Reading a Minibinder Against Cytochrome c, Variant by Variant

The target is cytochrome c from Chitinilyticum piscinae, and the binder is an 80-residue minibinder.

Target sequence: MPRTVLTMAAIFALAACGDEESTPRKQRKPIFKDMLRQSEFIYGSVNGKDPFDPQKVAAAATALQQLAAQPWPLYAELQNPQADHANARIVQAPEEFRRKAAELQRQASALAAVTRSGNPELIRPAIGQLQQSCTSCHDQFRKRGN

Starting binder, the first parent sequence: MSYAELVEELDKLAEEAKKTGSDEAYDAFMKKFNYIKDKLAAGEDEPDEKKKKAREEAEDAIEHLKFKVKSFFALNNDDF

A model of the two together, with the target as the first chain:
């Protein structure tokens, strides 16, 4: 009696498709964690918590600028409002979410430019503005509210 | 009563919120944050340069504490 074992392999391959949607959130999380690390290093350096090293601060701001562009393509709900685990606040206001993302990127670019001056008096307000752009997005789009 | 003492109290609530990760601790932090924010706003027209600087430093400090707490909850709860 021949066995139809080959059909069992095809069934198992279909079961793996359910995990693909959780991957973009897993990819976003380390990007946001790295942005937080760079942001806090700059903040600590210009607010007397850590020694001020202008080369390290400028490098951190450049890294933050590069990171600030990376999360947004990983939001499947911007392309498909029916995406698995879609954030309802983003689905209801996708253009406002894009505007908040663009503001963060603009603030990260401004910070990177200011850090090249090596002047902590100029950097301090710039890192404050960047961090406010972070909380502004959190206040509107975090699933559990403000 | 001083701005510095209020900031210290908020810092303790921020640490408790990060330690527990609980919605109750988050809400207690935000309630205290809003109270201090209102106190700082009431002093906005202060002419004394030392008191004006202390208010500005306190405002910057509490805004940074809010940033840290909100970032912690967003990252640890996959809220974002």
């Amino acid at each position: 009696m021949p066995r139809t074992v080959l059909t069992m392999a095809a069934i198992f391959a279909l079961a793996a498709c359910g995990d693909e949607e959780s991957t973009p959130r897993k990819q976003r999380k380390p990007i946001f964690k790295d942005m937080l690390r760079q942001s806090e290093f700059i903040y600590g350096s210009v607010n007397g918590k850590d020694p001020f090293d202008p080369q390290k601060v400028a490098a951190a701001a450049t890294a933050l600028q590069q990171l600030a562009a990376q999360p947004w393509p990983l939001y499947a709900e911007l392309q498909n409002p029916q995406a698995d685990h879609a954030n309802a606040r983003i689905v209801q206001a996708p253009e406002e979410f894009r505007r908040k993302a663009a503001e963060l990127q603009r603030q990260a670019s401004a910070l990177a430019a200011v850090t090249r001056s090596g002047n902590p008096e100029l950097i301090r307000p710039a890192i404050g503005q960047l961090q406010q752009s972070c909380t502004s997005c959190h206040d509107q789009f975090r699933k559990r509210g403000n | 009563m001083s701005y510095a003492e209020l900031v210290e109290e908020l810092d303790k609530l921020a640490e408790e919120a990060k330690k527990t990760g609980s919605d109750e601790a988050y809400d207690a932090f935000m309630k205290k944050f809003n109270y201090i924010k209102d106190k700082l706003a009431a002093g906005e027209d202060e002419p004394d340069e030392k008191k004006k600087k202390a208010r500005e430093e306190a405002e910057d400090a509490i805004e940074h504490l809010k940033f840290k707490v909100k970032s912690f909850f967003a990252l640890n709860n996959d809220d974002f």

The structures and the changes in binding described here are all computed by a model; none has been measured.

1. For binding to the target, is the K68R/K70L/S71P variant an upgrade or a downgrade? A downgrade, and a large one by prediction. All three positions lie on the binder's third helix. In the parent sequence, K70 pairs its charge with the target's D139 and rests against T135. L70 still touches T135 and gains H138, including a backbone hydrogen bond, while the binder's K66 takes over the salt bridge with D139. P71 stays against L36, as S71 did. R68, however, sits near the target's K49, and this meeting of two positive charges may be part of the cost.

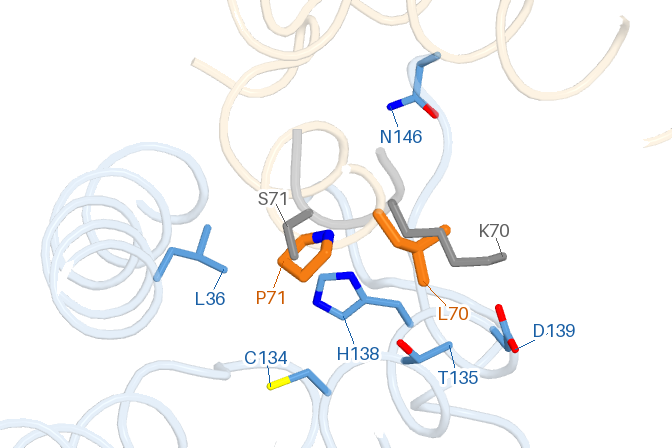
Close-up of K70L and S71P, with the old side chains in gray, the new ones in orange and target residues including L36, T135, H138 and D139 in blue. These views use one predicted model apiece and draw its polar contacts as dashes; some don't hold up in repeat predictions, and the text doesn't count them.

2. Rank E63Y/F67Q/A74W against the parent sequence: which is predicted to bind the target more strongly? The parent sequence, by a wide margin. F67, on the third helix, lies against L36, Q131, C134 and T135 of the target. Q67 keeps only Q131. One helical turn or so from the end, W74 gains contact with F32, H138 and R142, where A74 had almost none, and position 63 has no steady partner before or after. The likeliest reason is that a polar side chain replaces an aromatic one beside L36, though the three replacements were made together.

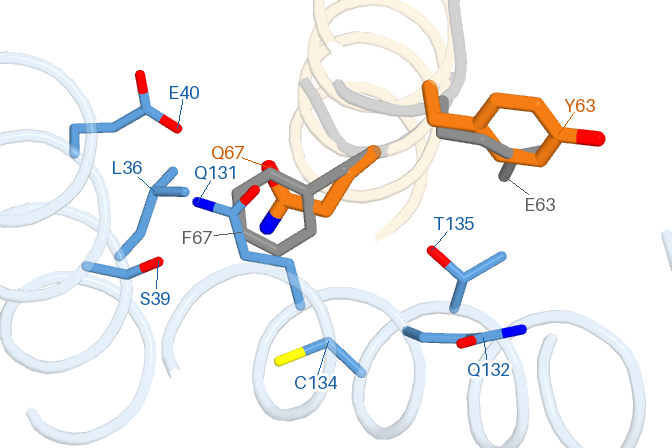
Close-up of F67Q and E63Y, with target residues including L36, Q131, C134 and T135.

3. Would the E63Y/F67M/D78S variant hurt the binder's grip on the target? Yes, the model expects much weaker binding. Before the change, F67 covers L36, Q131, C134 and T135, and D78, in the tail after the third helix, forms a salt bridge with the target's K29. S78 has no charge to offer K29. Beyond that, the model finds no placement of this variant that can be trusted, so there are no new contacts to read and the size of the drop stays unexplained.

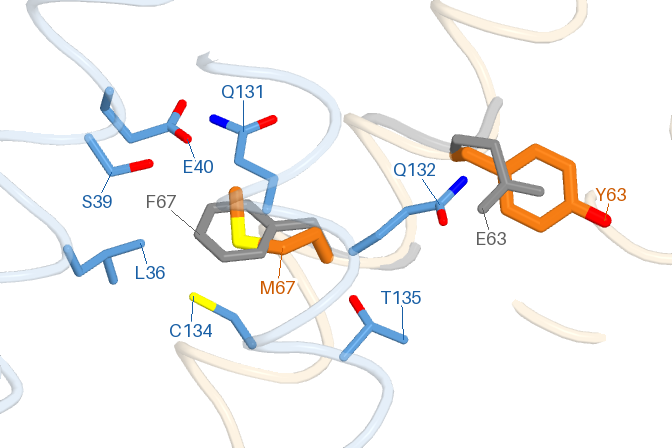
Close-up of F67M and E63Y, with target residues including L36, Q131, C134 and T135.

4. What does F67T/L75V/N77D do to the strength of the complex? It weakens it, according to the prediction. T67 holds on to Q131 and T135 but loses L36 and C134. V75, near the end of the third helix, still meets F32 and K33 but gives up the backbone hydrogen bond that L75 made to K29. D77 does gain something: a salt bridge with the target's R142, where N77 made next to no contact. Elsewhere, the binder's K70 loses its contact with T135. Smaller side chains at 67 and 75 probably cover less of the target than the new salt bridge can repay.

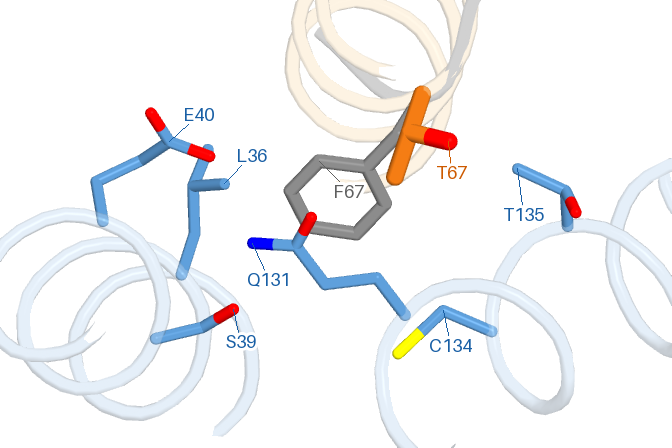
Close-up of F67T, with target residues including L36, Q131, C134 and T135.

5. For binding to the target, is the D23E/K68Q/L75I variant an upgrade or a downgrade? An upgrade, by prediction, and it becomes the new parent sequence. On the second helix, D23 has only slight contact with R144, whereas E23 forms salt bridges with both R142 and R144. Q68 makes a hydrogen bond to E40 that K68 did not. I75 loses the backbone bond to K29 but now touches K29, F32, K33 and L36. The longer acidic side chain at 23 probably helps by reaching two positive charges, though the trial cannot separate its share from the others.

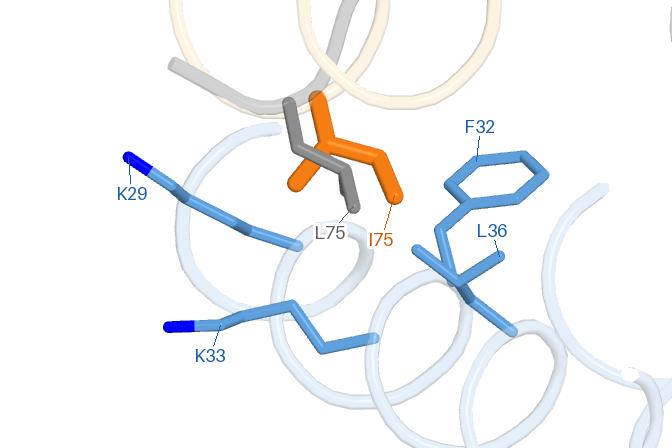
Close-up of L75I, with target residues K29, F32, K33 and L36.

6. Rank E23D/D27N/F80L against the parent sequence: which is predicted to bind the target more strongly? The parent sequence, by a large margin. E23 and D27, both on the second helix, hold R142 and R144 through salt bridges. D23 and N27 have no steady contact at all. In the tail, L80 keeps the backbone hydrogen bond to R28 and the contacts with F32 and H138, but loses C137 and F141. The loss of charge pairing along the second helix is the most plausible cause.

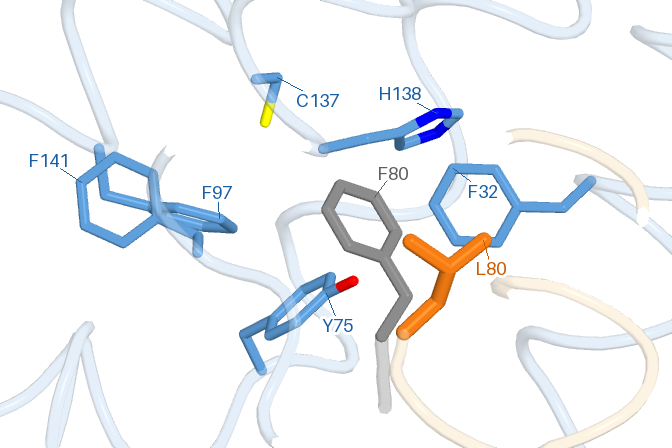
Close-up of F80L, with target residues including F32, C137, H138 and F141.

7. Would the K70Q/N77I/F80L variant hurt the binder's grip on the target? No, the model expects it to improve binding, and this variant becomes the parent sequence. Q70 trades the salt bridge with D139 for a hydrogen bond to the same residue, and touches T135 and H138. K66 moves in to form its own salt bridge with D139 and to meet T135. L80 keeps the backbone bond to R28 and the contact with F32, and its neighbor D79 gains a salt bridge with R25. Position 77 touches nothing steadily in either version. Perhaps charge is simply better used when K66, rather than residue 70, pairs with D139.

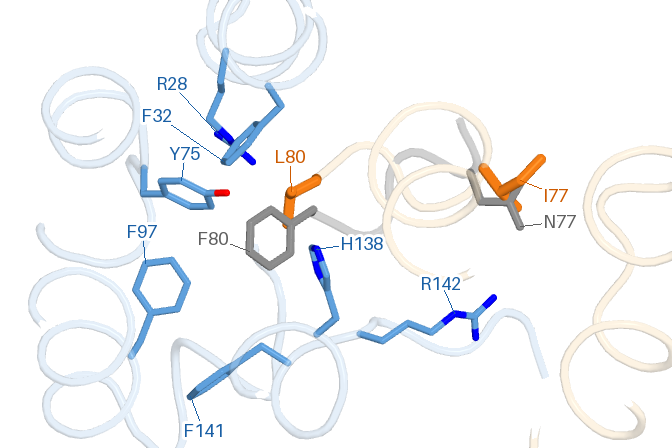
Close-up of F80L and N77I, with target residues including R28, F32, H138 and F141.

8. What does S2T/E23D/Q68L do to the strength of the complex? It weakens it greatly, by prediction. D23 loses both of E23's salt bridges, and nearby D27 loses its own with R144, while Y26 comes away from R142. L68 still lies against E40 but cannot make Q68's hydrogen bond. Q70 and A74 pick up new contacts around H138 and R142, and position 2 is clear of the target throughout. Fewer acidic partners for the target's arginines is the likely reason.

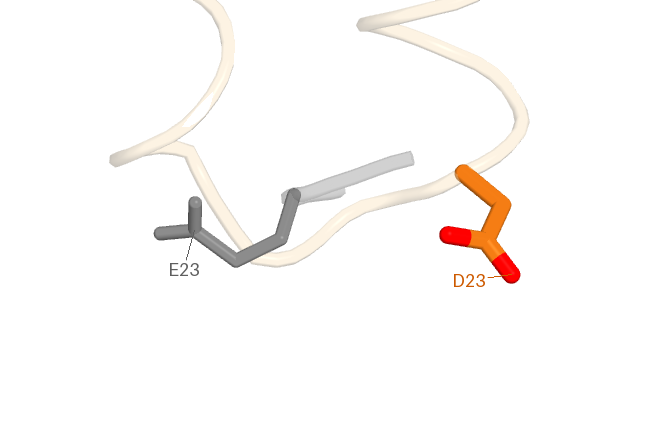
Close-up of E23D, with the old binder laid onto the new pose and no target residue close enough to be drawn.

9. For binding to the target, is the E23D/Y26F/E59V variant an upgrade or a downgrade? A downgrade, in the model's estimate. Here D23 keeps a salt bridge with R144 but loses the one with R142. F26, on the same helix, still lies against R142 as Y26 did, and A74 gains contact with H138. Position 59, on the third helix, has no steady contact either way. The shorter acid's weaker hold on the arginines is the clearest difference.

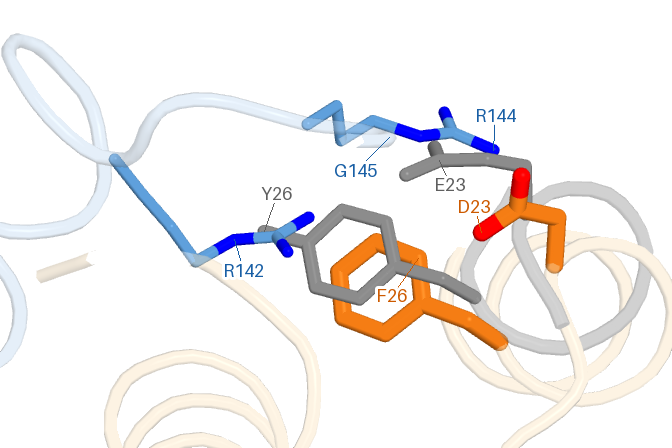
Close-up of E23D and Y26F, with target residues R142, R144 and G145.

10. Rank Q68R/Q70N/I75V against the parent sequence: which is predicted to bind the target more strongly? The parent sequence, and by a lot. R68 swaps Q68's hydrogen bond to E40 for a salt bridge, but again places positive charge near K49. N70 keeps T135, H138 and D139, and even adds a hydrogen bond to H138. V75 retains F32 and K33 but loses K29 and L36, and K66 loses T135. The smaller side chain at 75 probably leaves part of the target's greasy surface uncovered.

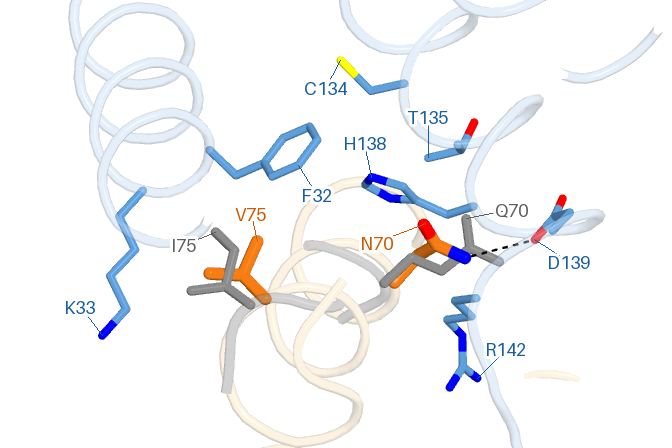
Close-up of Q70N and I75V, with target residues including F32, K33, H138 and D139.

11. Would the Y26I/I75L/D78Y variant hurt the binder's grip on the target? Yes, the predicted binding is weaker. I26 has only a glancing contact with R142. Y78 stays beside R142 but replaces D78's salt bridge with a hydrogen bond. L75 holds F32, K33 and L36 and makes a backbone hydrogen bond to K29, so it shows no obvious fault. The loss of negative charge beside R142 is a reasonable suspect.

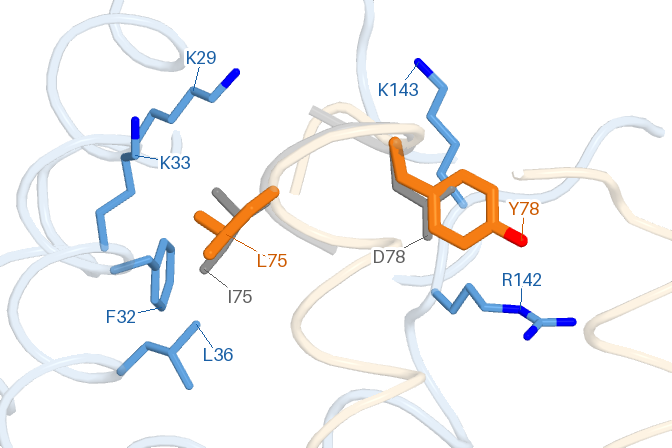
Close-up of I75L and D78Y, with target residues including K29, F32, L36 and R142.

12. What does Y26Q/F73M/A74K do to the strength of the complex? It weakens it severely, as the model sees it. In the parent sequence, Y26 lies against R142, while F73 and A74, on the third helix, only graze R142 and H138. The model cannot place this variant reliably, so no new contacts can be compared. K74 does bring positive charge toward a region rich in it, which may contribute.

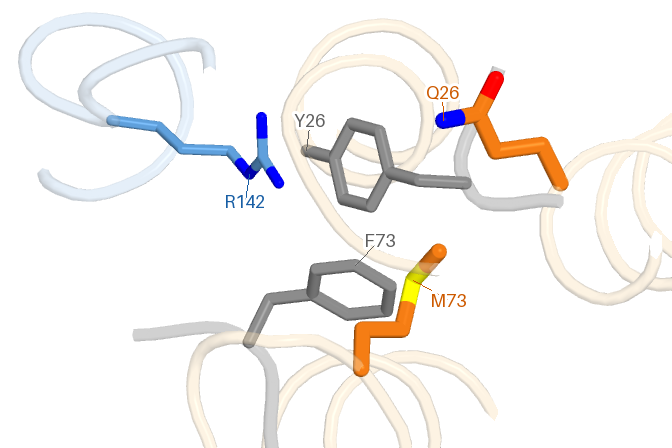
Close-up of Y26Q and F73M, with the variant laid onto the earlier design's pose and target residue R142 drawn.

13. For binding to the target, is the Q68E/F73I/I75V variant an upgrade or a downgrade? A downgrade, with a large predicted loss. Q68's hydrogen bond to E40 is gone, and E68 sits near that residue with the same negative charge. V75 again keeps F32 and K33 without K29 or L36. I73 grazes R142 just as F73 did. H64 also loses its packing against E40, and Y26 its contact with R142. Repulsion between E68 and E40 probably plays a part.

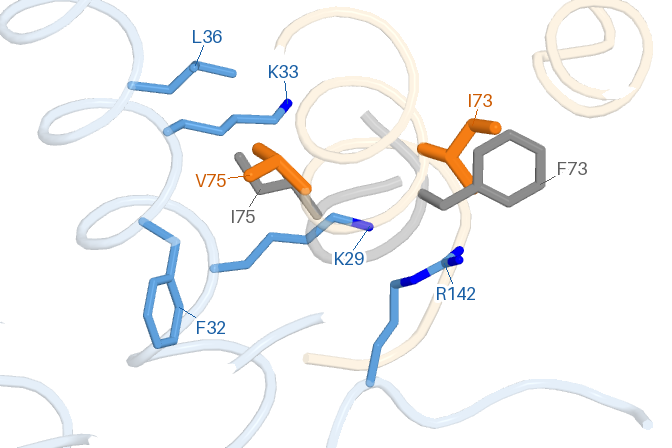
Close-up of I75V and F73I, with target residues including K29, F32, L36 and R142.

14. Rank F67I/Q70M/F73Y against the parent sequence: which is predicted to bind the target more strongly? The parent sequence, with a wide gap. F67 now reaches L36, E40, Q131, C134 and T135, but I67 keeps only Q131 and T135. M70 still touches T135, H138 and D139, yet the hydrogen bond to D139 is lost. Y73 changes little at R142. K66 also loses T135, and L80 loses F32. A smaller side chain at 67 and a nonpolar one beside D139 may both count against the variant.

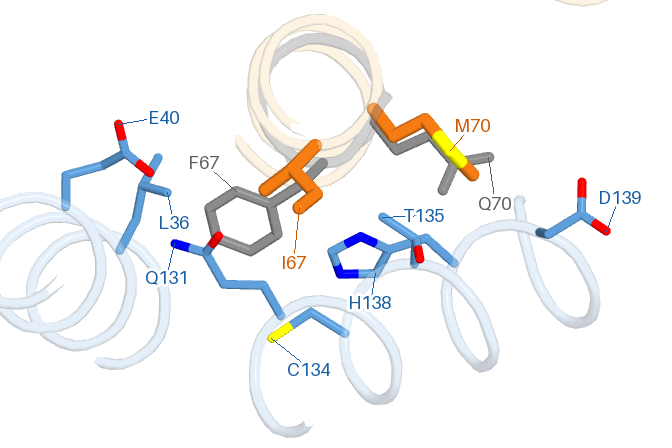
Close-up of F67I and Q70M, with target residues including L36, Q131, T135 and D139.

15. Would the Q70Y/S71D/L80N variant hurt the binder's grip on the target? Yes, and the predicted loss is large. The third helix looks sound: Y70 keeps its contacts with T135 and H138 and its hydrogen bond to D139, and D71 stays on L36 while adding a hydrogen bond to H138. The tail does not. N80 loses the backbone bond to R28 and the contact with F32, leaving only slight touches on R25 and R28. A polar side chain is probably a poor match for F32.

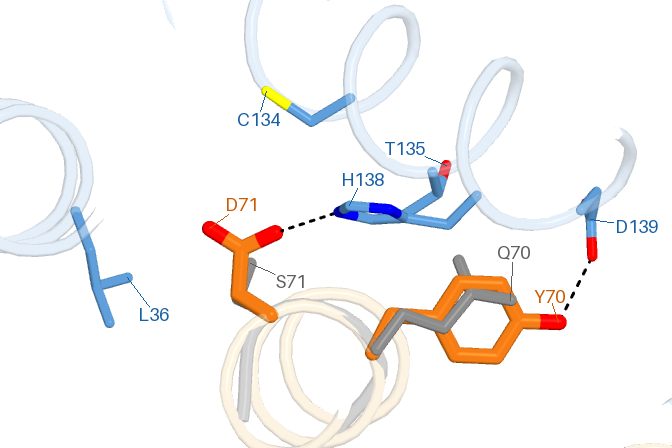
Close-up of Q70Y and S71D, with target residues including L36, T135, H138 and D139.

16. What does F67N/F73E/L80F do to the strength of the complex? Nothing notable, by prediction, so the parent sequence stays as it was. N67 keeps only T135 from F67's set. In return, E73 forms salt bridges with R142 and R144, and F80 makes backbone hydrogen bonds to R28 and Y75 while touching F97, H138 and F141. E63 gains a hydrogen bond to T135, but D27 loses its salt bridge with R144. New charge pairs and aromatic contact may offset what position 67 gives up.

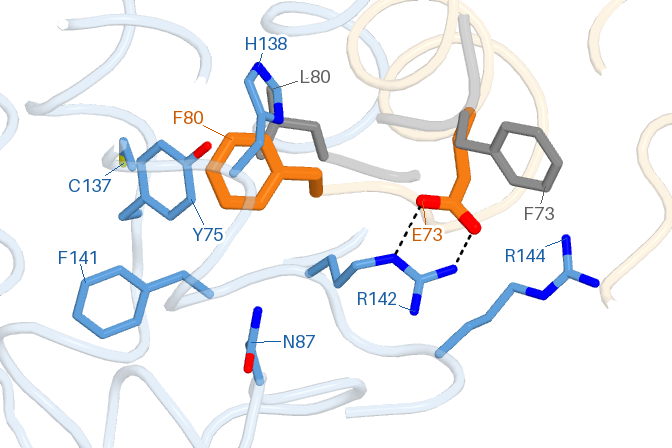
Close-up of L80F and F73E, with target residues including Y75, H138, F141, R142 and R144.

17. For binding to the target, is the E23L/Y26K/I75L variant an upgrade or a downgrade? A downgrade, and a large one by prediction. L23 has no charge and only brushes R144, while K26 leaves R142 for a slight contact with K143. D27 loses its salt bridge with R144 as well. L75 keeps F32, K33 and L36 and bonds to K29 through its backbone. Removing a negative charge and adding a positive one beside basic residues is the likely problem.

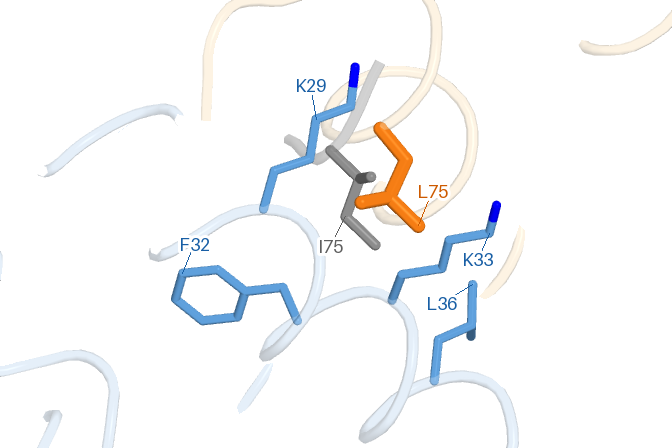
Close-up of I75L, with target residues K29, F32, K33 and L36.

18. Rank Y26I/H64R/F67L against the parent sequence: which is predicted to bind the target more strongly? The parent sequence, by a large margin. There, H64 on the third helix hydrogen-bonds to E40 and rests against Y43, F67 covers L36 and its neighbors, and Y26 meets R142. The variant has no reliable modelled placement, so its contacts cannot say which replacement matters most.

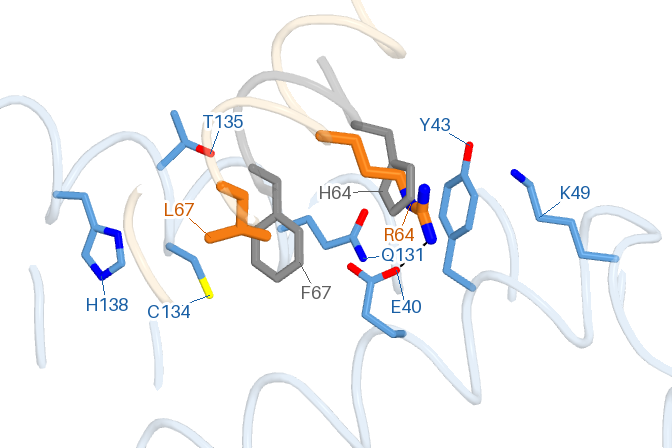
Close-up of F67L and H64R, with target residues including E40, Y43, Q131 and T135.

The best design overall is therefore the one from the seventh trial, predicted to bind far more strongly than the starting binder. It carries D23E, K68Q, K70Q, L75I, N77I and F80L.

Final sequence: MSYAELVEELDKLAEEAKKTGSEEAYDAFMKKFNYIKDKLAAGEDEPDEKKKKAREEAEDAIEHLKFQVQSFFAINIDDL

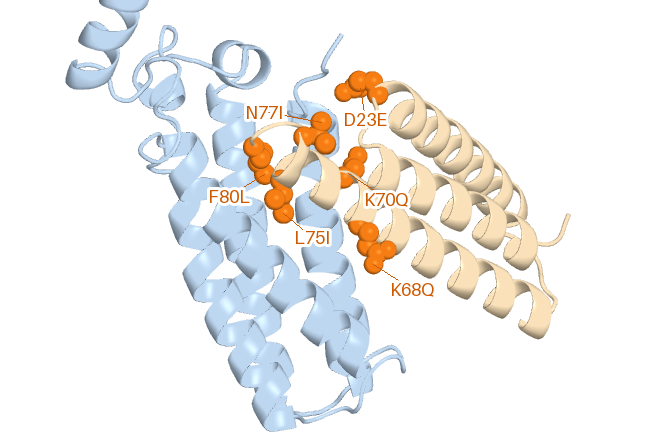
The whole final complex, with the target in pale blue, the binder in pale orange and the side chains that differ from the start as orange spheres.

What does this target want from a binder? The predictions favor negative charge facing its basic patch. Glutamate at 23 does better than aspartate or leucine in every variant that compares them, always alongside other changes. D27 and D78 belong to the same pattern, and tyrosine at 26 outlasts every substitute tried beside R142.

Along the third helix, the predictions favor a large aromatic at 67, over L36 and C134, although N67 held level when E73 and F80 came with it. Position 75 favors isoleucine: valine reaches less of the target, while leucine fared worse only in company, for reasons its contacts don't show. Glutamine suits 68, beside E40 and near K49, where arginine, glutamate and leucine all appear in weaker variants. It also suits 70, where a hydrogen bond to D139 leaves K66 free to form the salt bridge, though asparagine and tyrosine kept that bond and still sat in losing variants. H64 and S71 are best left alone on the present evidence.

In the tail, position 80 favors a nonpolar side chain, leucine or phenylalanine, with its backbone bonded to R28. What to avoid is positive charge near K49 or R142, acid beside E40, and small or polar side chains over the greasy patch unless something else pays for them.